# Substitutions in a nanobody against RecX

The target is the regulatory protein RecX from Flaviflexus.

Target sequence, possibly a single domain: MKLTGEETPEELRKEARAIVMRQLAMMDRSRQQLIDAQTSRGVSEDLAMEMVDKFEKAGLVDDEKFAASLIRSRMAEKPISRRGLARDLDRKGISREIAEEALAEVSSDDERRAAFELARKKARSTEGLDYEVRRRRIYGALARRGFSPDQTMSAVRAVLDDNDDSSYYT

Starting nanobody, numbered sequentially along the chain: EVQLVESGGGLVQPGGSLRLSCVGSGRPLSLYRTGWYRQAPGQEPEFLARISKRGRIKYADSVKGRFTISRDLAKSTVYLQMDYLKPEDTAVYYCNALDFKTAETAWGQGTQVTVSS

Predicted structure:
């Protein structure tokens, strides 16, 4: 649907509602995603926010639930740190307050296992390369997923310098 | 899964008060964000209030100052104190619980509140 600039207020509201409905038919969305979907198609920011407020009041938009779903989905998809998850939530427009509460479900043990899993995978894919090349590539992979230097060093030691049997550390 | 049962609804005169209770069983309510919604016949559901896992509270503007959410985790119960009730508050009231670990929401079956003169 395209806006021509000749729409009545009622036509604009109908289009804004249709955009939100189509987005939600596909999957759960954050408030900001639904605002952006409307404004990118020419709906004013004020109308876009008003429309999303109506859906939120009805329980059809819920950033706390969205944050919980995103964390669960991302951790099932790939090894990632709490810091990496926080970046993903921020990109989706989730407030720091909501993100912190949702991320409280991610433990230090979860992070340690994710770092080890990624490091082990990278160590296997760089087998046969010089030690410093392998080390550098493992560091890079973990850094991109938001792992701290300490988490990265521990994971590198576990896969390159020590036995990589994770049962030893659980 | 947590199972939720609302109670405390009934008939009340305008200006009156009611206290709704939502008892959770199966899993501790400390694991959940809990909240209250209502729905009047022929209308969309309406968010009223919620309390996060850590105890942070949010109210809908329409009920702020008149409604108070609270909980007693030892009794596995969430409350909605409703004061200065108006005929427009007539609806079925539902509690819910969001599990941050699974992203799933449980709902109660509802309790009727009728405010009539």
């Amino acid at each position: 649907m395209k806006l021509t600039g000749e729409e009545t207020p009622e036509e604009l509201r109908k289009e804004a509602r249709a955009i939100v409905m189509r987005q939600l038919a596909m999957m759960d969305r954050s408030r900001q995603q639904l605002i952006d979907a409307q404004t990118s198609r020419g709906v004013s920011e004020d109308l876009a926010m008003e429309m999303v407020d109506k859906f939120e009041k009805a329980g059809l938009v819920d950033d706390e639930k969205f944050a919980a779903s995103l964390i669960r989905s991302r951790m099932a998809e790939k090894p990632i740190s709490r810091r990496g998850l926080a970046r993903d939530l921020d990109r989706k427009g989730i407030s720091r307050e909501i993100a912190e509460e949702a991320l409280a479900e991610v433990s230090s043990d979860d992070e340690r296992r994710a770092a080890f899993e990624l490091a082990r995978k990278k160590a296997r894919s760089t087998e046969g390369l010089d030690y410093e090349v392998r080390r550098r590539r493992i560091y890079g992979a973990l850094a991109r997923r938001g792992f701290s230097p300490d988490q990265t060093m521990s994971a590198v030691r576990a896969v390159l310098d020590d036995n990589d049997d994770s049962s030893y550390y659980t | 899964e947590v199972q939720l049962v609302e109670s405390g609804g009934g008939l009340v005169q305008p200006g009156g008060s009611l206290r709704l209770s939502c008892v959770g069983s199966g899993r501790p309510l400390s694991l959940y964000r809990t909240g209250w919604y209502r729905q009047a016949p022929g209308q969309e559901p309406e968010f009223l209030a919620r309390i996060s896992k850590r105890g942070r509270i949010k109210y809908a503007d329409s009920v702020k100052g008149r409604f108070t959410i609270s909980r007693d985790l030892a009794k596995s119960t969430v409350y909605l104190q409703m004061d200065y009730l108006k005929p427009e508050d007539t609806a079925v009231y539902y509690c819910n619980a969001l599990d941050f670990k699974t992203a799933e929401t449980a709902w109660g079956q509802g309790t009727q509140v009728t405010v009539s003169s």

All structures and binding effects here are model predictions, and experiments might show something different.

## CDR1 and the neighbouring binding loops

The R33→S substitution in CDR1 severely compromises predicted affinity for the target. In the starting nanobody, R33 forms salt bridges with target D62, in a loop, and target E64, in a helix. With serine there, the model cannot place the binder reliably. Serine is short and neutral, so the likely cause is the loss of a long, positive side chain that reaches these carboxylates. The starting sequence remains the working design.

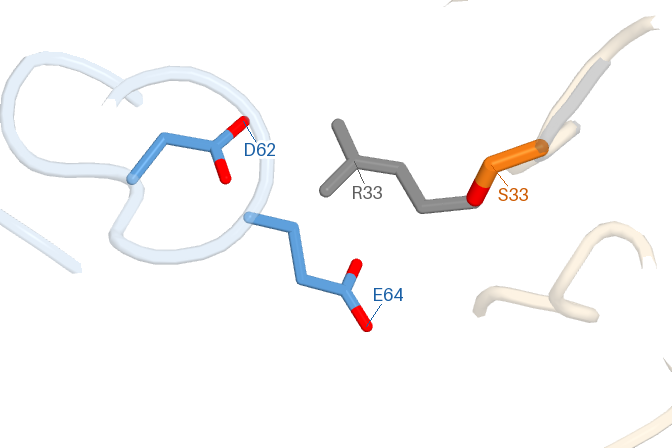
R33→S laid onto the earlier design's pose, with the old side chain in gray, the new one in orange, and target D62 and E64 in blue. Only one of the repeated predictions is pictured each time, with dashes for its possible hydrogen bonds; the description keeps to bonds found in a majority of the models.

If you make T102→D in CDR3, predicted binding goes down sharply. Binder T102 only grazes target R72, and although an aspartate might seem a natural partner for that arginine, the variant has no dependable binding geometry. The small original contact does not explain so large a loss. One possibility is that added negative charge is unwelcome on a surface rich in glutamates. T102 stays.

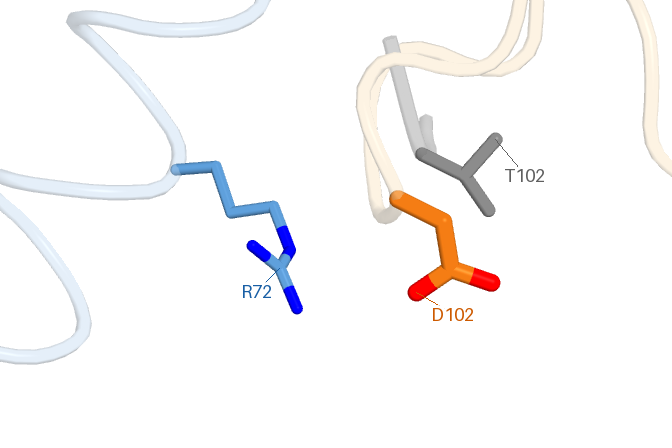
T102→D in the binder, shown with target R72.

After R33→H in CDR1 and S52→Y in CDR2, the binder is predicted to hold the target far more loosely than the working design does. Beforehand, binder R33 pairs with target D62 and E64, and binder S52 hydrogen-bonds to target E101. Afterwards the arrangement of the complex is uncertain. Histidine is shorter than arginine and mostly neutral, while tyrosine may crowd a site that fits serine, but their effects cannot be separated. Neither is kept.

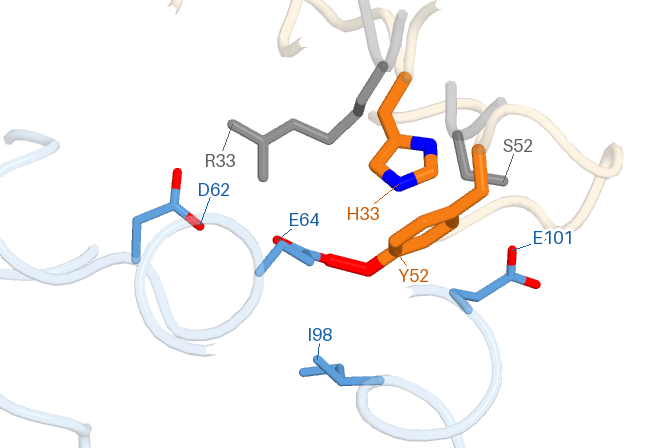
R33→H and S52→Y, shown with target D62, E64, I98 and E101.

S52→T, applied alone to CDR2, yields a tighter binder in the prediction. Threonine keeps the hydrogen bond to target E101 and also packs against that residue. Nearby, binder R54 gains a backbone hydrogen bond and packing with the same glutamate, while binder F100 loses its packing against target E64. Threonine is serine with an extra methyl group, which plausibly seats CDR2 more snugly without giving up the hydroxyl. T52 enters the working design.

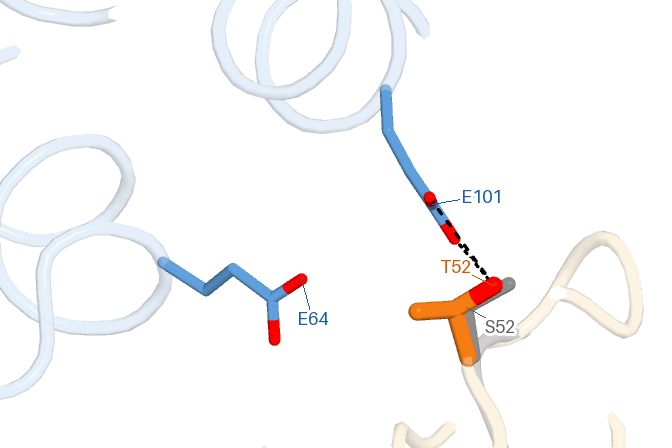
S52→T, shown with target E64 and E101.

## The middle of CDR3

Next, the F100→H variant versus the working design: the variant is predicted to bind more weakly. Binder F100 lies against target E101, A102 and E105, along a helix, whereas histidine keeps only the packing with E105. Its smaller, more polar ring probably covers the alanine methyl and the carbon stems of the glutamates less well. Even an acidic helix offers nonpolar surface to pack against. F100 is retained.

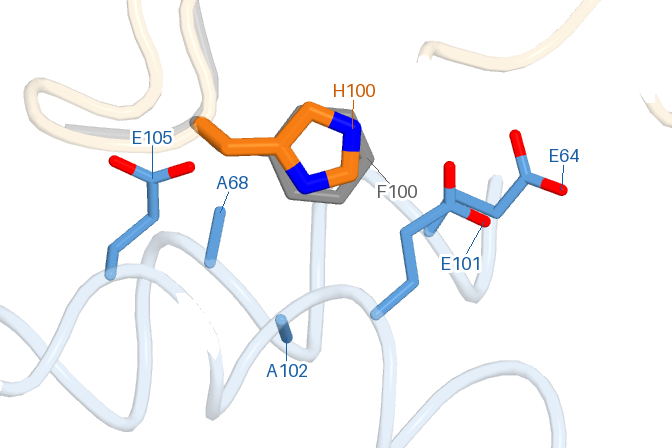
F100→H, shown with target E64, A68, E101, A102 and E105.

Under K101→Q, computed affinity holds steady. Binder K101 only brushes target R72 and E105, and the glutamine variant makes a backbone hydrogen bond to R72. The lysine's charge appears to contribute little here, or its loss may be offset by the new bond. Either way, an added contact need not mean a better design, and the working design keeps K101.

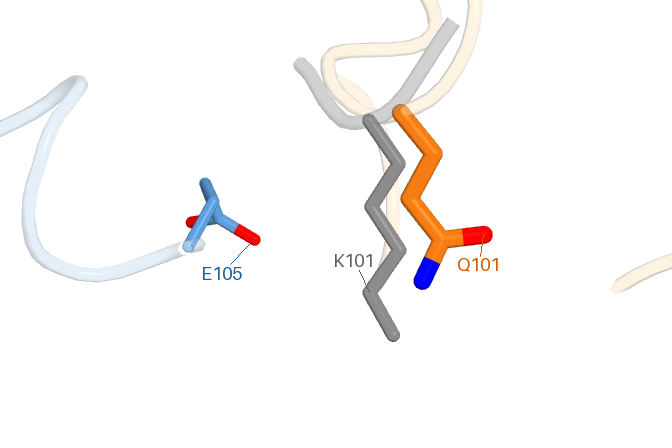
K101→Q in the binder, shown with target E105.

The K101→R substitution leaves predicted affinity about where it is. Arginine skims target R72 and E105 just as lysine does, and elsewhere binder R33 picks up packing against target E64. Exchanging one long, positive side chain for another seems to matter little at a position so lightly engaged. The substitution is not carried forward.

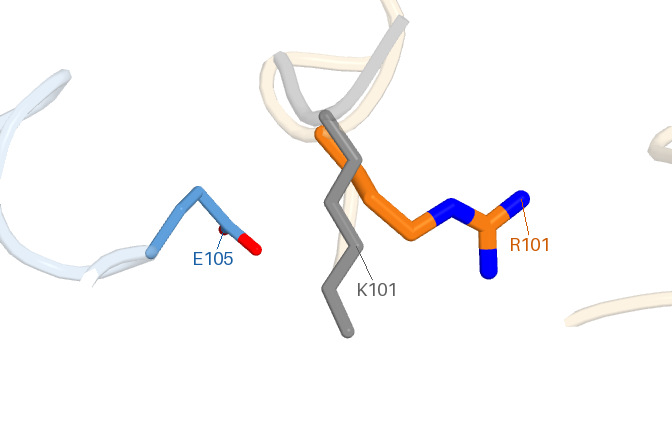
K101→R in the binder, shown with target E105.

## CDR3 together with CDR1 and CDR2

If you make R33→Y in CDR1 and A103→K in CDR3, modelled binding falls steeply. In the working design, R33 forms salt bridges with target D62 and E64, and the small binder A103 rests against target A68 and S69. The variant settles into no trustworthy pose. Tyrosine cannot supply arginine's charge, and lysine may be too long for the space beside the target helix, so either could be responsible. Both are dropped.

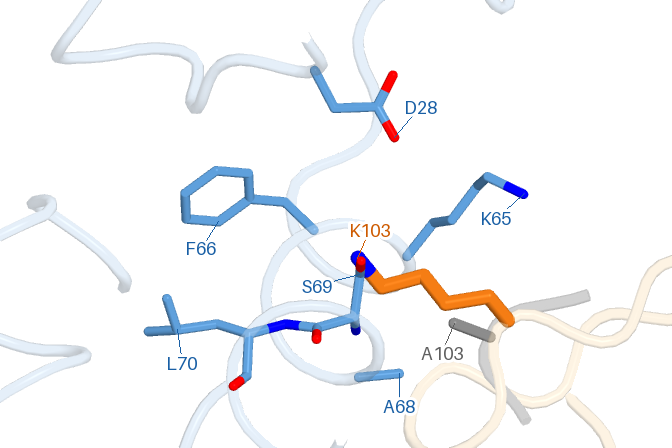
A103→K laid onto the earlier design's pose, with target residues including K65, A68 and S69.

After R54→S in CDR2 and F100→Y in CDR3, the binder is expected to grip the target more tightly than the working design does. Binder S54 keeps the backbone hydrogen bond to target E101 and replaces arginine's packing with a further hydrogen bond to that glutamate. Binder Y100 covers target E101, A102 and E105, as phenylalanine does, and binder R56 gains a hydrogen bond to the backbone of target E97.

A short hydroxyl side chain may suit the close approach to target E101, while tyrosine preserves the broad ring that histidine lacks. Neither substitution is tested alone, so the gain belongs to the pair. Both join the working design.

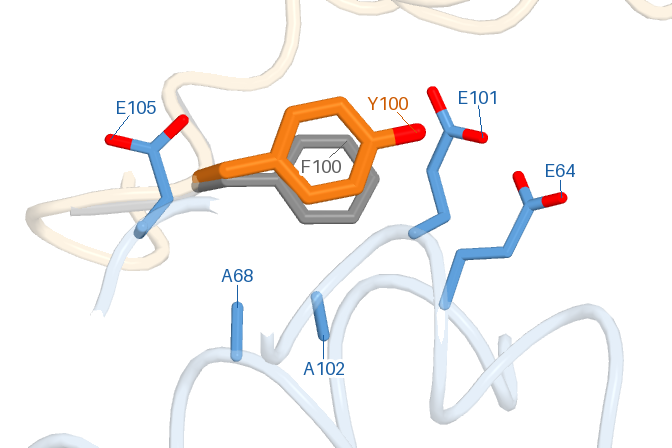
F100→Y, shown with target E64, A68, E101, A102 and E105.

R33→Q in CDR1 and A103→I in CDR3, applied together, yield a far looser binder in the model. The working design has R33 paired with target D62 and E64 and packed against the latter, while its A103 sits against target A68 and S69. The variant's placement is too uncertain to read contacts from. Glutamine can donate hydrogen bonds but has no charge, and branched isoleucine may overfill the space alanine occupies. Their shares of the loss are unknown, and neither is adopted.

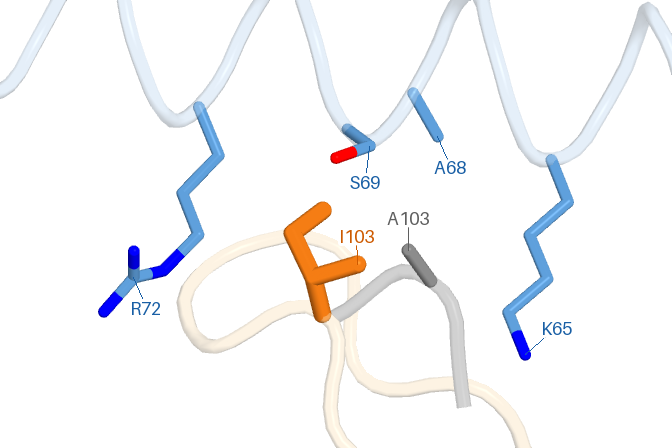
A103→I, shown with target K65, A68, S69 and R72.

Now the variant with R33→G in CDR1 and Y100→R in CDR3, versus the working design: its predicted binding is much weaker. Glycine removes the side chain that pairs with target D62 and E64, and arginine replaces the ring lying on target E101, A102 and E105. No reliable complex emerges. A new positive charge in CDR3 evidently does not make up for the one removed from CDR1, and losing the ring may add to the damage. The working design is unchanged.

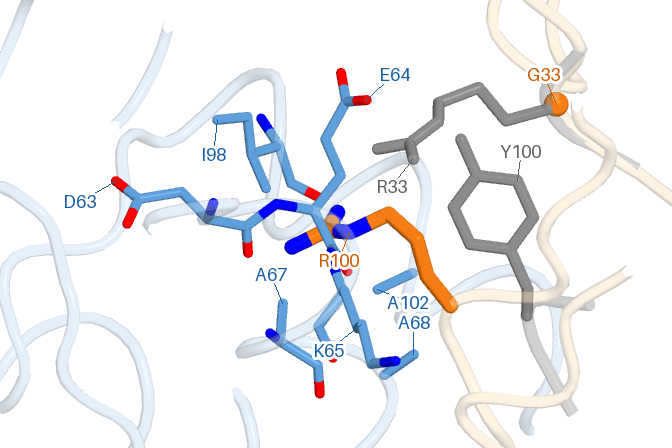
Y100→R and R33→G laid onto the earlier design's pose, with target residues including E64, K65, A68 and A102.

## CDR2 and the target's glutamates

Under R56→L and K58→P, both in CDR2, predicted affinity drops a long way. Binder R56 engages target E97 through a salt bridge, packing and a hydrogen bond to its backbone, and binder K58 forms a salt bridge with target E56. Neither replacement keeps a lasting contact. Binder Y37, in the framework, also loses its packing on target G59, although binder K53 gains some against target E105. Lost charge pairing is a likely cause, and proline may also distort the backbone. The pair is set aside.

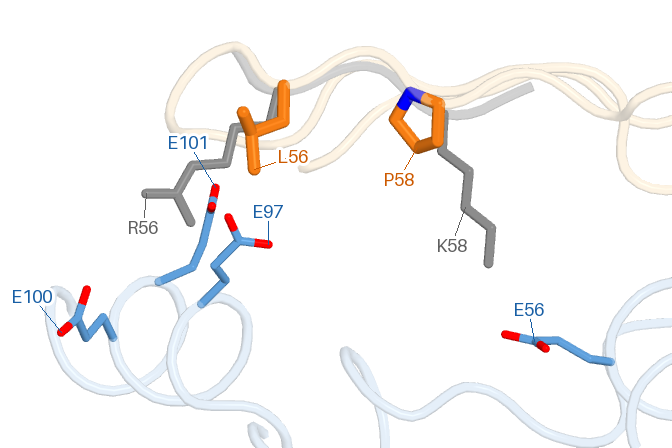
R56→L and K58→P in the binder, shown with target E56, E97, E100 and E101.

The T52→Y and R56→Y substitutions in CDR2 greatly compromise computed affinity. They replace the threonine that bonds to and packs against target E101, along with the arginine that holds target E97, and the model finds no convincing way to seat the variant. Bulky neutral rings probably match this acidic patch poorly in both shape and charge. Tyrosine at binder position 52 again accompanies a large loss, but again alongside another substitution, so its own effect is unresolved. T52 and R56 stay.

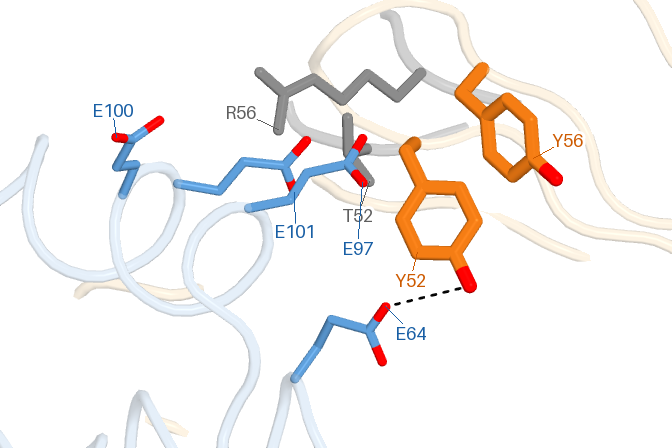
T52→Y and R56→Y, shown with target E64, E97, E100 and E101.

If you make R50→L in CDR2 and L98→N in CDR3, binding is predicted to go down markedly. Both original residues meet target E64: binder R50 forms a salt bridge and packs with it, and binder L98 lies against it and target K65. The variant has no well-defined pose. The pair puts a nonpolar group where a charge is paired and a polar amide where a nonpolar side chain packs, and either mismatch could explain the result. Neither is taken forward.

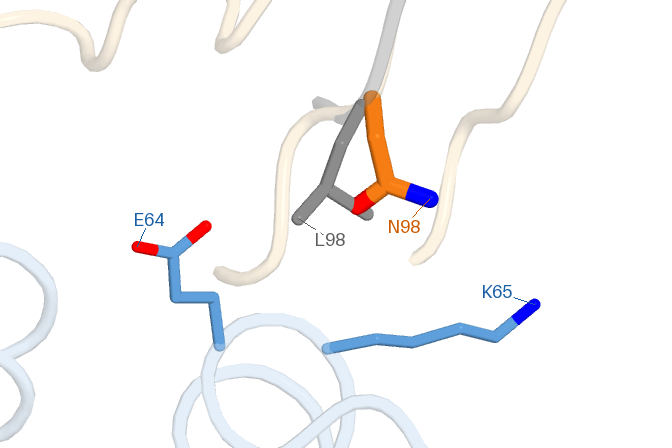
L98→N laid onto the earlier design's pose, with target E64 and K65.

## CDR3 and the surrounding charged contacts

After K101→R in CDR3, now in a background that includes S54 and Y100, the binder is predicted to hold on about as tightly as the working design does. This time arginine packs against target E105, whereas lysine only glances off target R72 and E105. The closer contact brings no clear benefit, in keeping with a position that tolerates several long, polar side chains. K101 remains.

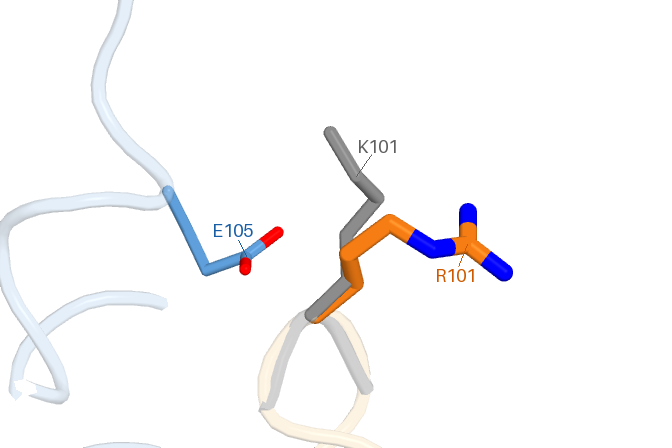
K101→R in the binder, drawn beside target E105.

R33→Y in CDR1 and K58→H in CDR2, applied to the working design, yield a much weaker predicted binder. They remove the positive groups that pair with target D62 and E64 and with target E56, respectively, and the variant cannot be positioned with confidence. The effects are not separable here. Still, every variant lacking binder R33 fares badly, and the lone serine substitution suggests that losing this arginine can be enough. Both substitutions are discarded.

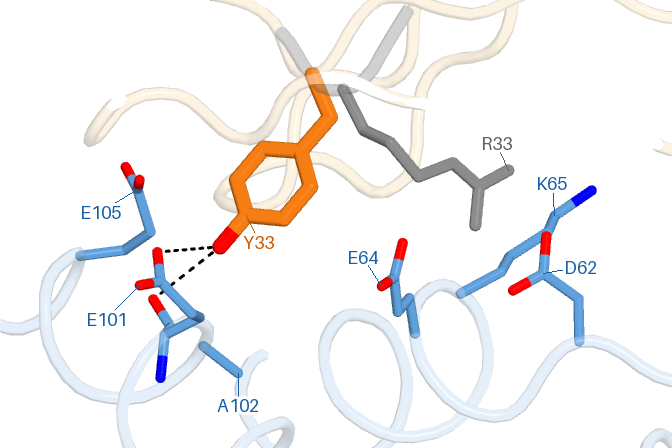
R33→Y, shown with target residues including D62, E64 and K65.

Then the variant with E104→K and T105→I in CDR3, versus the working design: the variant is predicted to bind tighter. Binder T105 scarcely reaches target K65, while isoleucine packs against it, plausibly along the lysine's hydrocarbon stem. Binder position 104 has no persistent target contact as either glutamate or lysine, though reversing its charge could improve long-range attraction to the acidic surface. Either or both may contribute, and both enter the working design.

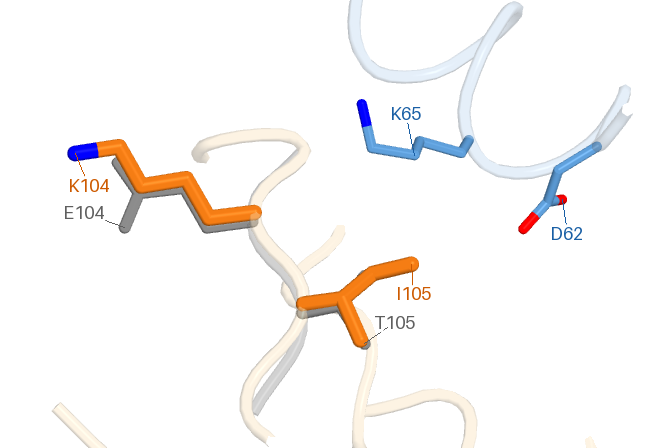
E104→K and T105→I in the binder, shown with target D62 and K65.

Under L98→E and T102→Q, both in CDR3, modelled affinity goes down heavily. Binder L98 packs against target E64 and K65, and binder T102 lightly touches target R72, but the variant gives no credible pose for comparison. A glutamate at binder position 98 would trade nonpolar packing for a negative charge near target E64, which is a plausible penalty. However, the earlier T102→D result warns against assuming that the threonine is freely replaceable. Neither substitution is kept.

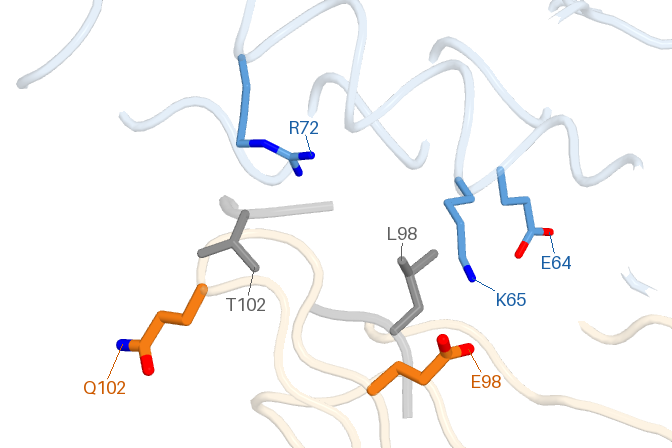
L98→E and T102→Q, shown with target E64, K65 and R72.

## The interface as a whole

The best design overall carries S52→T, R54→S, F100→Y, E104→K and T105→I, and is predicted to bind far better than the starting nanobody.

Final sequence: EVQLVESGGGLVQPGGSLRLSCVGSGRPLSLYRTGWYRQAPGQEPEFLARITKSGRIKYADSVKGRFTISRDLAKSTVYLQMDYLKPEDTAVYYCNALDYKTAKIAWGQGTQVTVSS

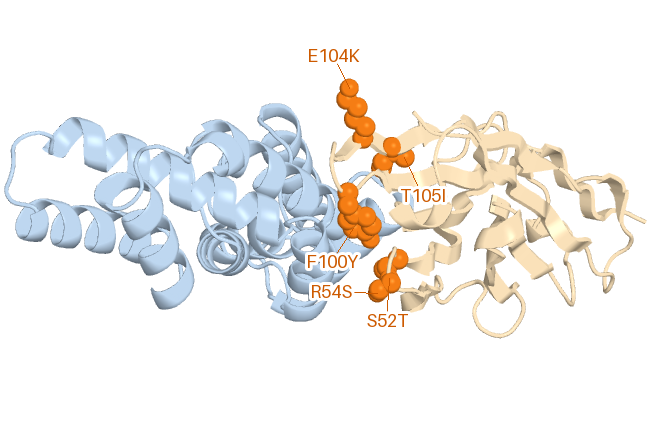
The whole final complex, with the target in pale blue, the binder in pale orange, and the side chains that differ from the start as orange spheres.

The predictions favor a binder that meets this target's acidic residues with long, positive side chains. The clearest case is binder R33, against target D62 and E64. Binder R50 also pairs with target E64, binder K53 with target E105, binder R56 with target E97 and E101, and binder K58 with target E56, although none of these is tested alone. The unaltered framework adds support, with binder E46 and F47 against target K57 and binder Y37 against target G59.

Close to target E101, the predictions favor small hydroxyl side chains: threonine at binder position 52 and, on the evidence of a paired substitution, serine at 54. In CDR3 they favor packing, with phenylalanine or tyrosine at binder position 100 along target E101 and E105. The best design also has L98 and I105 against target K65 and a small A103 against target A68 and S69, though these positions are varied only in pairs. Binder position 101 accepts lysine, arginine or glutamine about equally.

The predictions weigh most directly against replacing binder R33, putting histidine at binder position 100, or putting aspartate at 102. With less certainty about the individual causes, they also weigh against removing the salt bridges of CDR2, adding bulky groups at binder positions 52 or 103, and making binder position 98 polar or acidic.